The binder covers a mixed surface on a DUF523 domain-containing protein from a Planctomycetaceae bacterium. One part is a helical patch with exposed tryptophan, leucine and valine side chains, another is a set of strands offering proline and methionine, and the loops add several charged groups.

Target sequence: MTETVRIAISSCLLGERVRYDGESKLQSWLVDCGEVVWVPVCPEVEIGMSIPREAIQIEESYDGIKLFGVESRQDWTEQMNDFTRQRVLQLQAADIAGYVFKARSPSCGIGDVPLMGALGQSVVGKTNGRFCDVLMEMWPELPIVNEVMMLDAKQRAEFLQRVQQNTVP

Starting design, a helical minibinder of 80 residues: GLRAVLDDLLAEYRARFRLFADFEGFTGRDLLDNENEVMEKLEARLGSLVAAHKFDEIDDFADGLMRDLRERKAAREARR

All structures and binding effects here are computed rather than measured, with each candidate judged by how a model scores its interface.

At the start, the binder's first helix runs from Val5, against target Val123, to Phe23, against the helical patch. Binder His53 and Phe55 cover target Met116, while aspartates on the third helix pair with target Arg19, Lys25 and Lys102.

The first candidate is F23M+E24M. Binder Phe23 rests against target Ser28, Trp29 and Leu151, and its neighbor Glu24 only grazes Ser28. The calculation strongly disfavors the pair, and the starting sequence remains the working design. No reliable bound arrangement is predicted. Loss of the aromatic ring is a plausible cause, though the two substitutions are not tested separately.

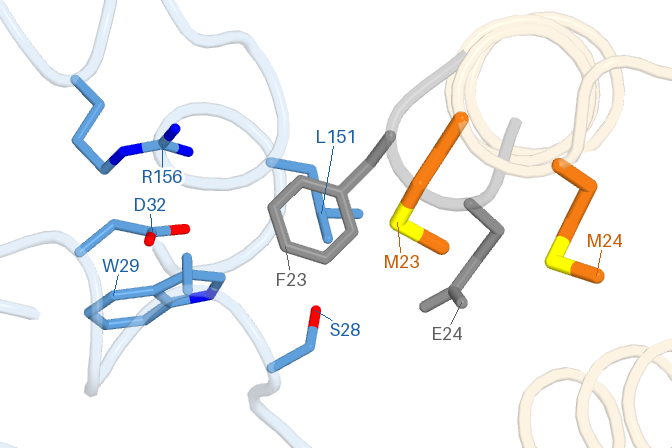
F23M+E24M near target Ser28, Trp29 and Leu151, with old side chains in gray, new ones in orange and target residues in blue. Throughout, dashed lines are the polar contacts of just the one model drawn; the text counts only contacts that most of the models share.

D56E lengthens an acidic side chain on the third helix that lies against target Tyr20. This candidate is superior by the score and becomes the working design. Glu56 keeps the Tyr20 contact and also reaches target Pro106, so the extra methylene probably lets it cover more of the loop surface with the same charge.

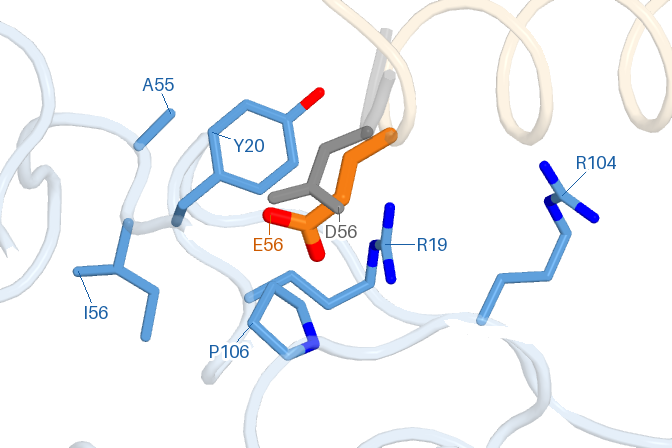
D56E among target Arg19, Tyr20, Arg104 and Pro106.

L9F+F23Y alters the first helix at Leu9, which skims target Arg104, and at Phe23 on the helical patch. The calculation favors it, and both substitutions are carried forward. Phe9 now lies against Arg104. Tyr23 preserves the ring's packing and adds hydrogen bonds to target Asp32 and the Ser28 backbone, while binder Asp59 gains a salt bridge to target Lys25. An aromatic face suits arginine and a hydroxyl suits the patch's polar edge, so either substitution, or both, could be responsible.

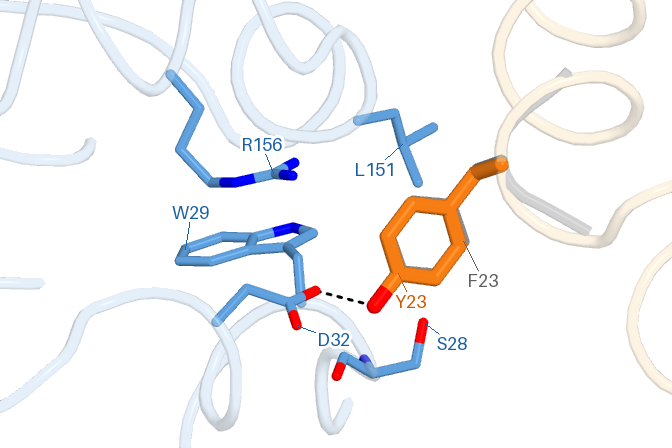
F23Y beside target Ser28, Trp29, Asp32 and Leu151.

N34D places a negative charge on the second helix, where Asn34 has no lasting contact with the target. The score is essentially unchanged, and the substitution is not adopted. Asp34 makes no lasting contact either, which probably explains the indifference.

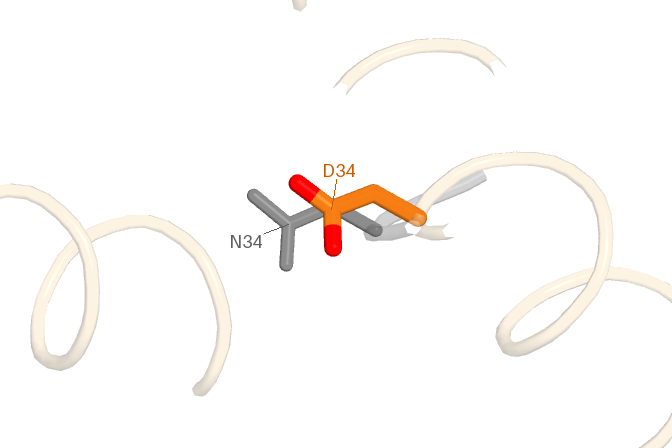
N34D, with no target residue near enough to be shown.

In D59P, proline replaces a third-helix aspartate that forms salt bridges with target Lys25 and Lys102 and sits near target Glu147. The result is far inferior by the score, and the model cannot place the binder with confidence. Proline removes the charge and lacks the backbone amide hydrogen that a helix uses, so it may distort this whole stretch of the interface.

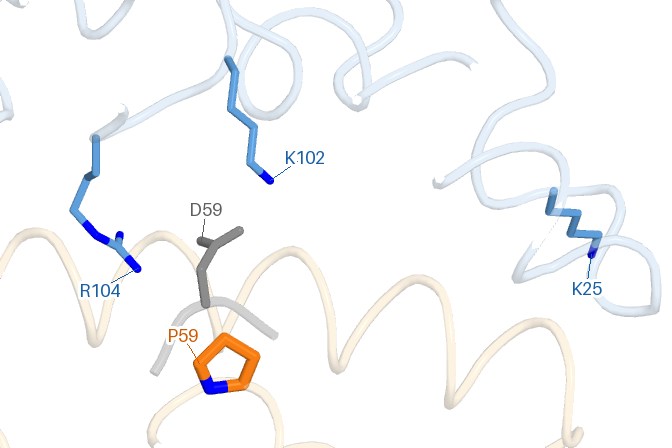
D59P near target Lys25, Lys102 and Arg104.

Y13Q+N34D combines the second-helix substitution with a change at binder Tyr13, which lies against target Arg104 and hydrogen-bonds to it. Favored by the calculation, the pair enters the working design. Gln13 hardly reaches Arg104, but binder Asp59 now settles against that arginine and gives up its two lysine partners. Binder His53 gains a hydrogen bond to target Gln57, and Glu56 a salt bridge to target Arg19. Since N34D alone is neutral, Y13Q is the likelier cause, perhaps because removing the ring makes room around Arg104.

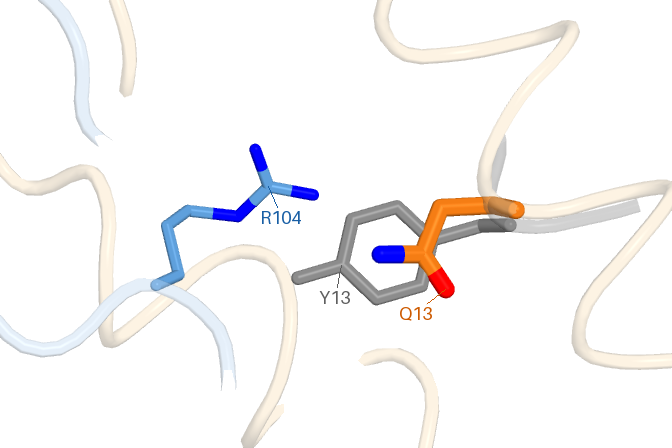
Y13Q next to target Arg104.

Y23Q+E57Y changes binder Tyr23, with its packing and hydrogen bonds on the helical patch, and Glu57, which just brushes target Tyr20. By the score it is much inferior. Tyr57 does lean on Tyr20, but Gln23 holds only a hydrogen bond to the backbone of target Leu151. Binder Arg16 also loses its salt bridge to target Glu147, and His53 leaves target Met116. The binder appears to shift without the ring at 23, although Tyr57 may contribute.

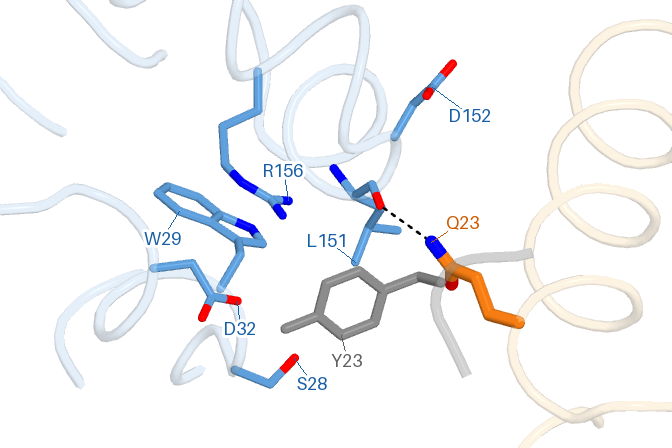
Y23Q with target Ser28, Trp29, Asp32 and Leu151.

Y23I changes that tyrosine alone, setting a branched aliphatic side chain where the ring meets target Trp29 and Leu151. It is heavily disfavored by the calculation, and no dependable complex emerges. Hydrophobicity alone seems insufficient here, as isoleucine has neither the flat face nor the reach of an aromatic residue.

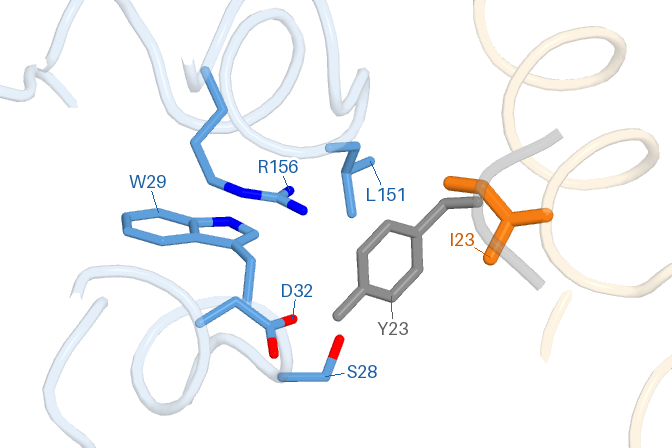
Y23I facing target Ser28, Trp29, Asp32 and Leu151.

One helical turn away, L19R replaces a leucine that nestles against target Val148, Leu151 and Asp152. The score rates this candidate far inferior. Arg19 of the binder retains only Val148 and forms no salt bridge with Asp152, while binder Arg16 parts from Glu147. The site probably prefers compact nonpolar packing, despite the acid at its edge.

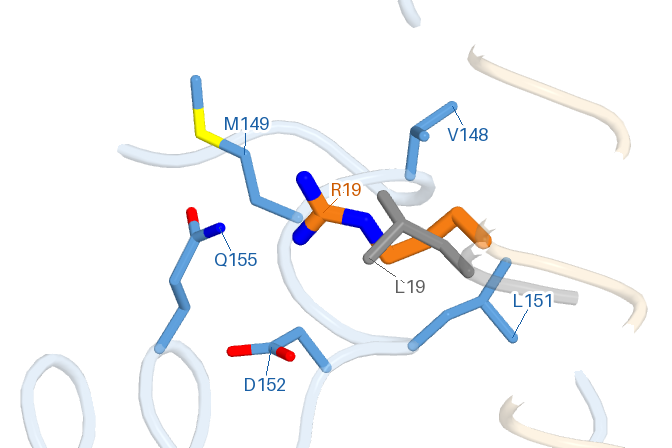
L19R alongside target Val148, Leu151 and Asp152.

R16Y+H53E involves two regions. Binder Arg16 pairs with target Glu147 and touches Val148, though it lies near the like charge of Lys102. Binder His53, in a loop, covers target Met116 and Gln121 and hydrogen-bonds to Gln57 and the Gln121 backbone. The calculation disfavors the combination by a wide margin. Tyr16 contacts Val148 and Leu151 but cannot form the salt bridge, and Glu53 makes only glancing contacts. Salt bridges from binder Glu12 to target Arg104 and from Glu56 to target Arg19 also disappear. Either substitution could account for the decline.

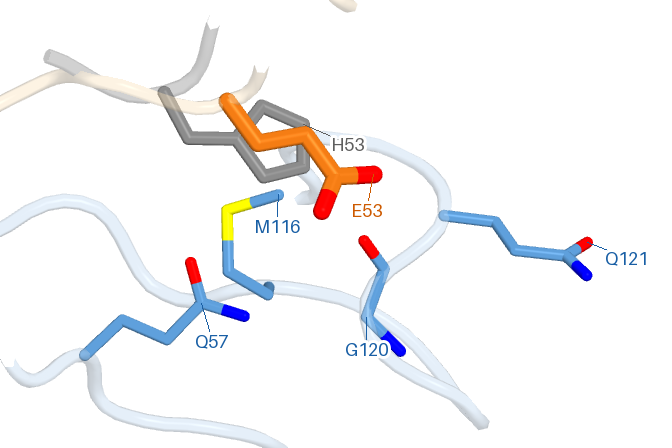
H53E near target Gln57, Met116, Gly120 and Gln121.

Y23E+F61Y puts an acid in place of the tyrosine that hydrogen-bonds to target Asp32, and adds a hydroxyl to binder Phe61, which has no persistent target contact. This candidate is greatly inferior by the score, with no trustworthy placement on the target. Glu23 would lose the ring packing and could repel Asp32, but an effect of Tyr61 on the binder's own fold cannot be excluded.

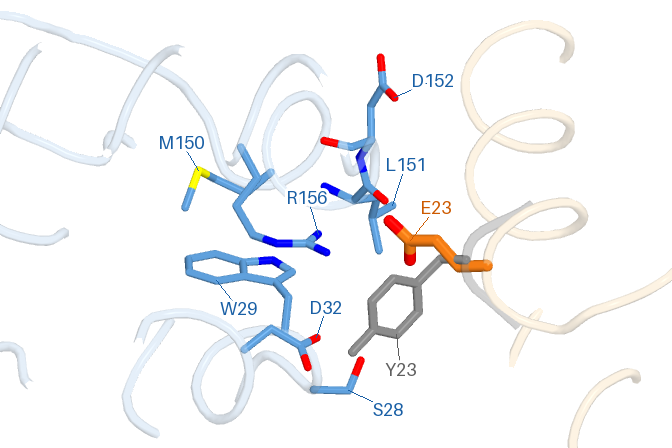
Y23E laid onto the working design's pose, near target Ser28, Trp29, Asp32 and Leu151.

R16E+L19Q reverses the charge facing target Glu147 and makes the leucine on Val148, Leu151 and Asp152 polar. It is strongly disfavored by the calculation. Glu16 still touches Val148 but pairs with target Arg104, which loses its contact with binder Phe9. Gln19 only skirts the helical patch. The new salt bridge, and another from binder Asp59 to target Lys102, apparently cannot make up for the lost packing.

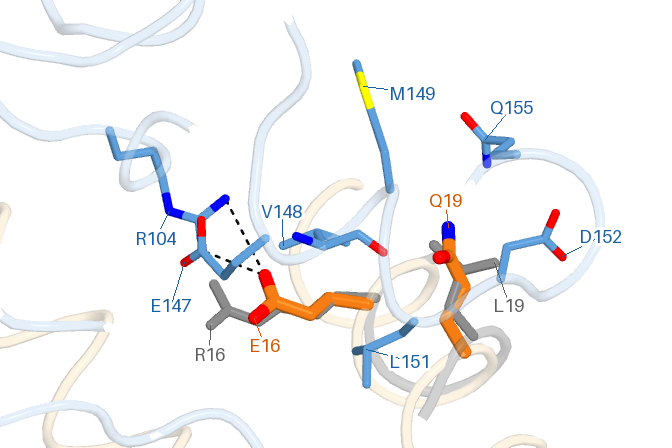
R16E+L19Q with target Arg104, Glu147, Val148, Leu151 and Asp152.

With F9W+Y23M, the binder ring on target Arg104 grows, and the tyrosine on the helical patch becomes a flexible thioether. The pair proves far inferior by the score. Trp9 stays on Arg104, whereas Met23 keeps only target Leu151, and binder Arg16 and His53 lose Glu147 and Met116 respectively. The resemblance to the Gln23 candidate points toward position 23, without clearing Trp9.

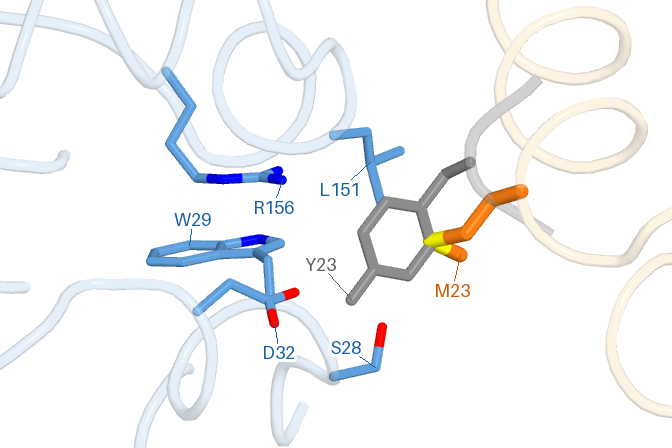
Y23M beside target Ser28, Trp29, Asp32 and Leu151.

D8Y exchanges a first-helix aspartate, salt-bridged to target Lys126, for an aromatic residue. The calculation disfavors it, though less severely than the preceding candidate. Tyr8 rests against the lysine, but binder Glu12 loses its own salt bridge to Lys126, and Arg16 loses Glu147. Charge pairing seems to serve this lysine better than ring packing does.

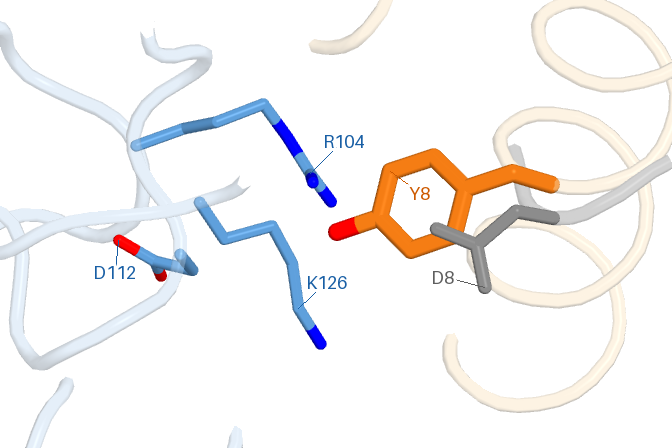
D8Y near target Arg104, Asp112 and Lys126.

E12F+L19D makes a charged position nonpolar and a nonpolar one charged. Binder Glu12 bridges target Arg104 and Lys126, and Leu19 sits on Val148, Leu151 and Asp152. The candidate is much inferior by the score, and its bound position is uncertain. Both changes look mismatched: phenylalanine cannot replace the salt bridges, and Asp19 would bring a negative charge to nonpolar side chains and another acid.

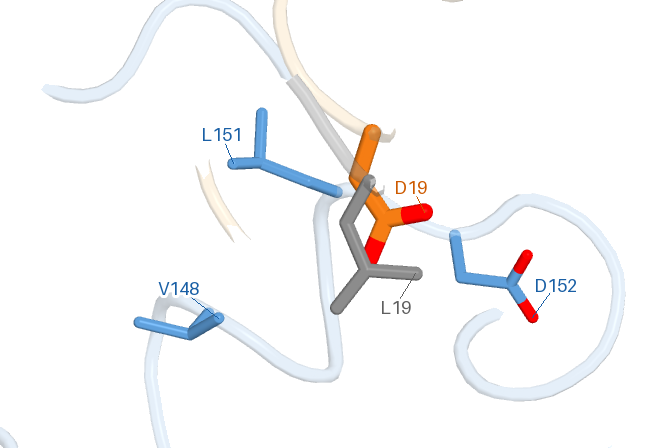
L19D facing target Val148, Leu151 and Asp152.

V5F+D63E enlarges binder Val5, which touches target Val123, and Asp63, which pairs with target Lys25. The calculation disfavors this sharply. Phe5 extends to target Pro114 and Lys126, and Glu63 keeps its salt bridge, so the local contacts do not explain the result. Farther away, binder Arg16 loses Glu147 and His53 loses its hydrogen bond to the Gln121 backbone, suggesting that the added bulk changes how the binder sits.

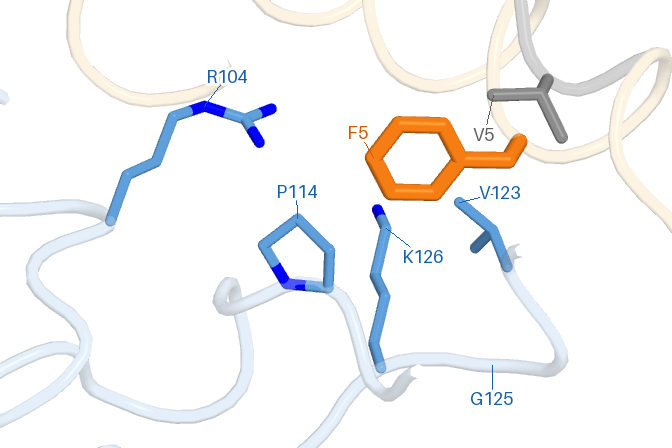
V5F among target Pro114, Val123, Gly125 and Lys126.

Y23R brings a positive charge to the site where tyrosine contacts target Ser28, Trp29, Asp32 and Leu151. By the score, it is far inferior. Arg23 hydrogen-bonds to Ser28 and forms a salt bridge with Asp32, but it gives up Trp29 and Leu151 and approaches the like charge of target Arg156. Satisfying the polar edge apparently does not compensate for losing the ring.

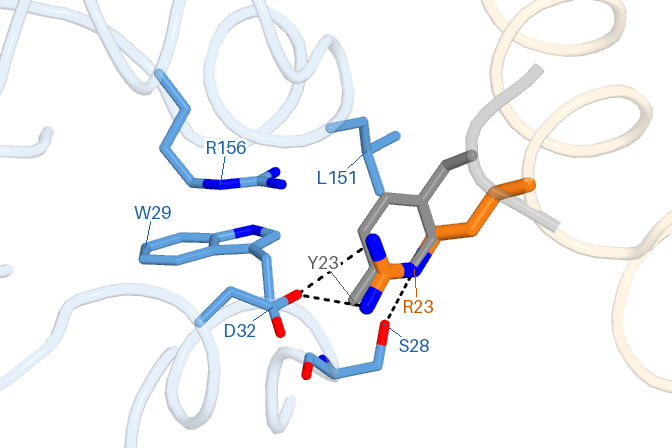
Y23R with target Ser28, Trp29, Asp32, Leu151 and Arg156.

E56D+E57Y shortens binder Glu56, which pairs with target Arg19 and lies on Tyr20 and Pro106, and replaces Glu57 at the fringe of Tyr20. It is heavily disfavored by the calculation. Both new residues touch Tyr20, but Asp56 reaches neither Arg19 nor Pro106, and binder Arg16 again loses Glu147. This agrees with the earlier gain from D56E, although Tyr57 is never tested alone and may share the blame.

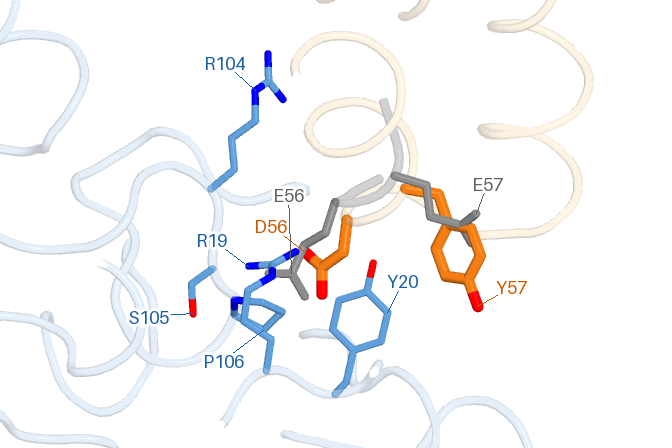
E56D+E57Y near target Arg19, Tyr20 and Pro106.

The best design overall carries L9F+Y13Q+F23Y+N34D+D56E. It is far superior to the start by the score, and its interface is predicted with confidence.

Final sequence: GLRAVLDDFLAEQRARFRLFADYEGFTGRDLLDDENEVMEKLEARLGSLVAAHKFEEIDDFADGLMRDLRERKAAREARR

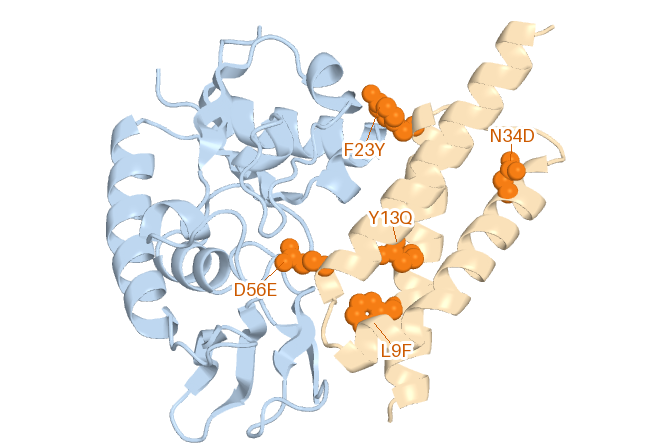
The whole final complex, with the target in pale blue, the binder in pale orange and side chains that differ from the start as orange spheres.

On the target's helical patch, the predictions favor an aromatic ring at binder position 23, against Trp29 and Leu151, with tyrosine also able to hydrogen-bond to Ser28 and Asp32. Every candidate lacking that ring is strongly disfavored. Position 19 suits a compact nonpolar residue such as leucine. Arginine at 16 supplies a salt bridge to target Glu147 that many disfavored candidates lose, although this position is never changed alone.

Around the target's basic residues, the predictions favor acids: binder positions 8 and 12 for Lys126, 12 and 59 for Arg104, and the longer glutamate at 56 for Arg19 and the neighboring Tyr20 and Pro106. Phenylalanine at 9 fits against Arg104, with glutamine apparently preferable to tyrosine at 13. The modelled interface also rests on binder Val5, His53 and Phe55 around target Met116 and Val123, and on Asp60 and Asp63 at target Lys25, though their individual contributions are untested. The calculations argue against proline within the third helix, charged or polar residues at 19, and added bulk or new salt bridges that come at the expense of existing contacts.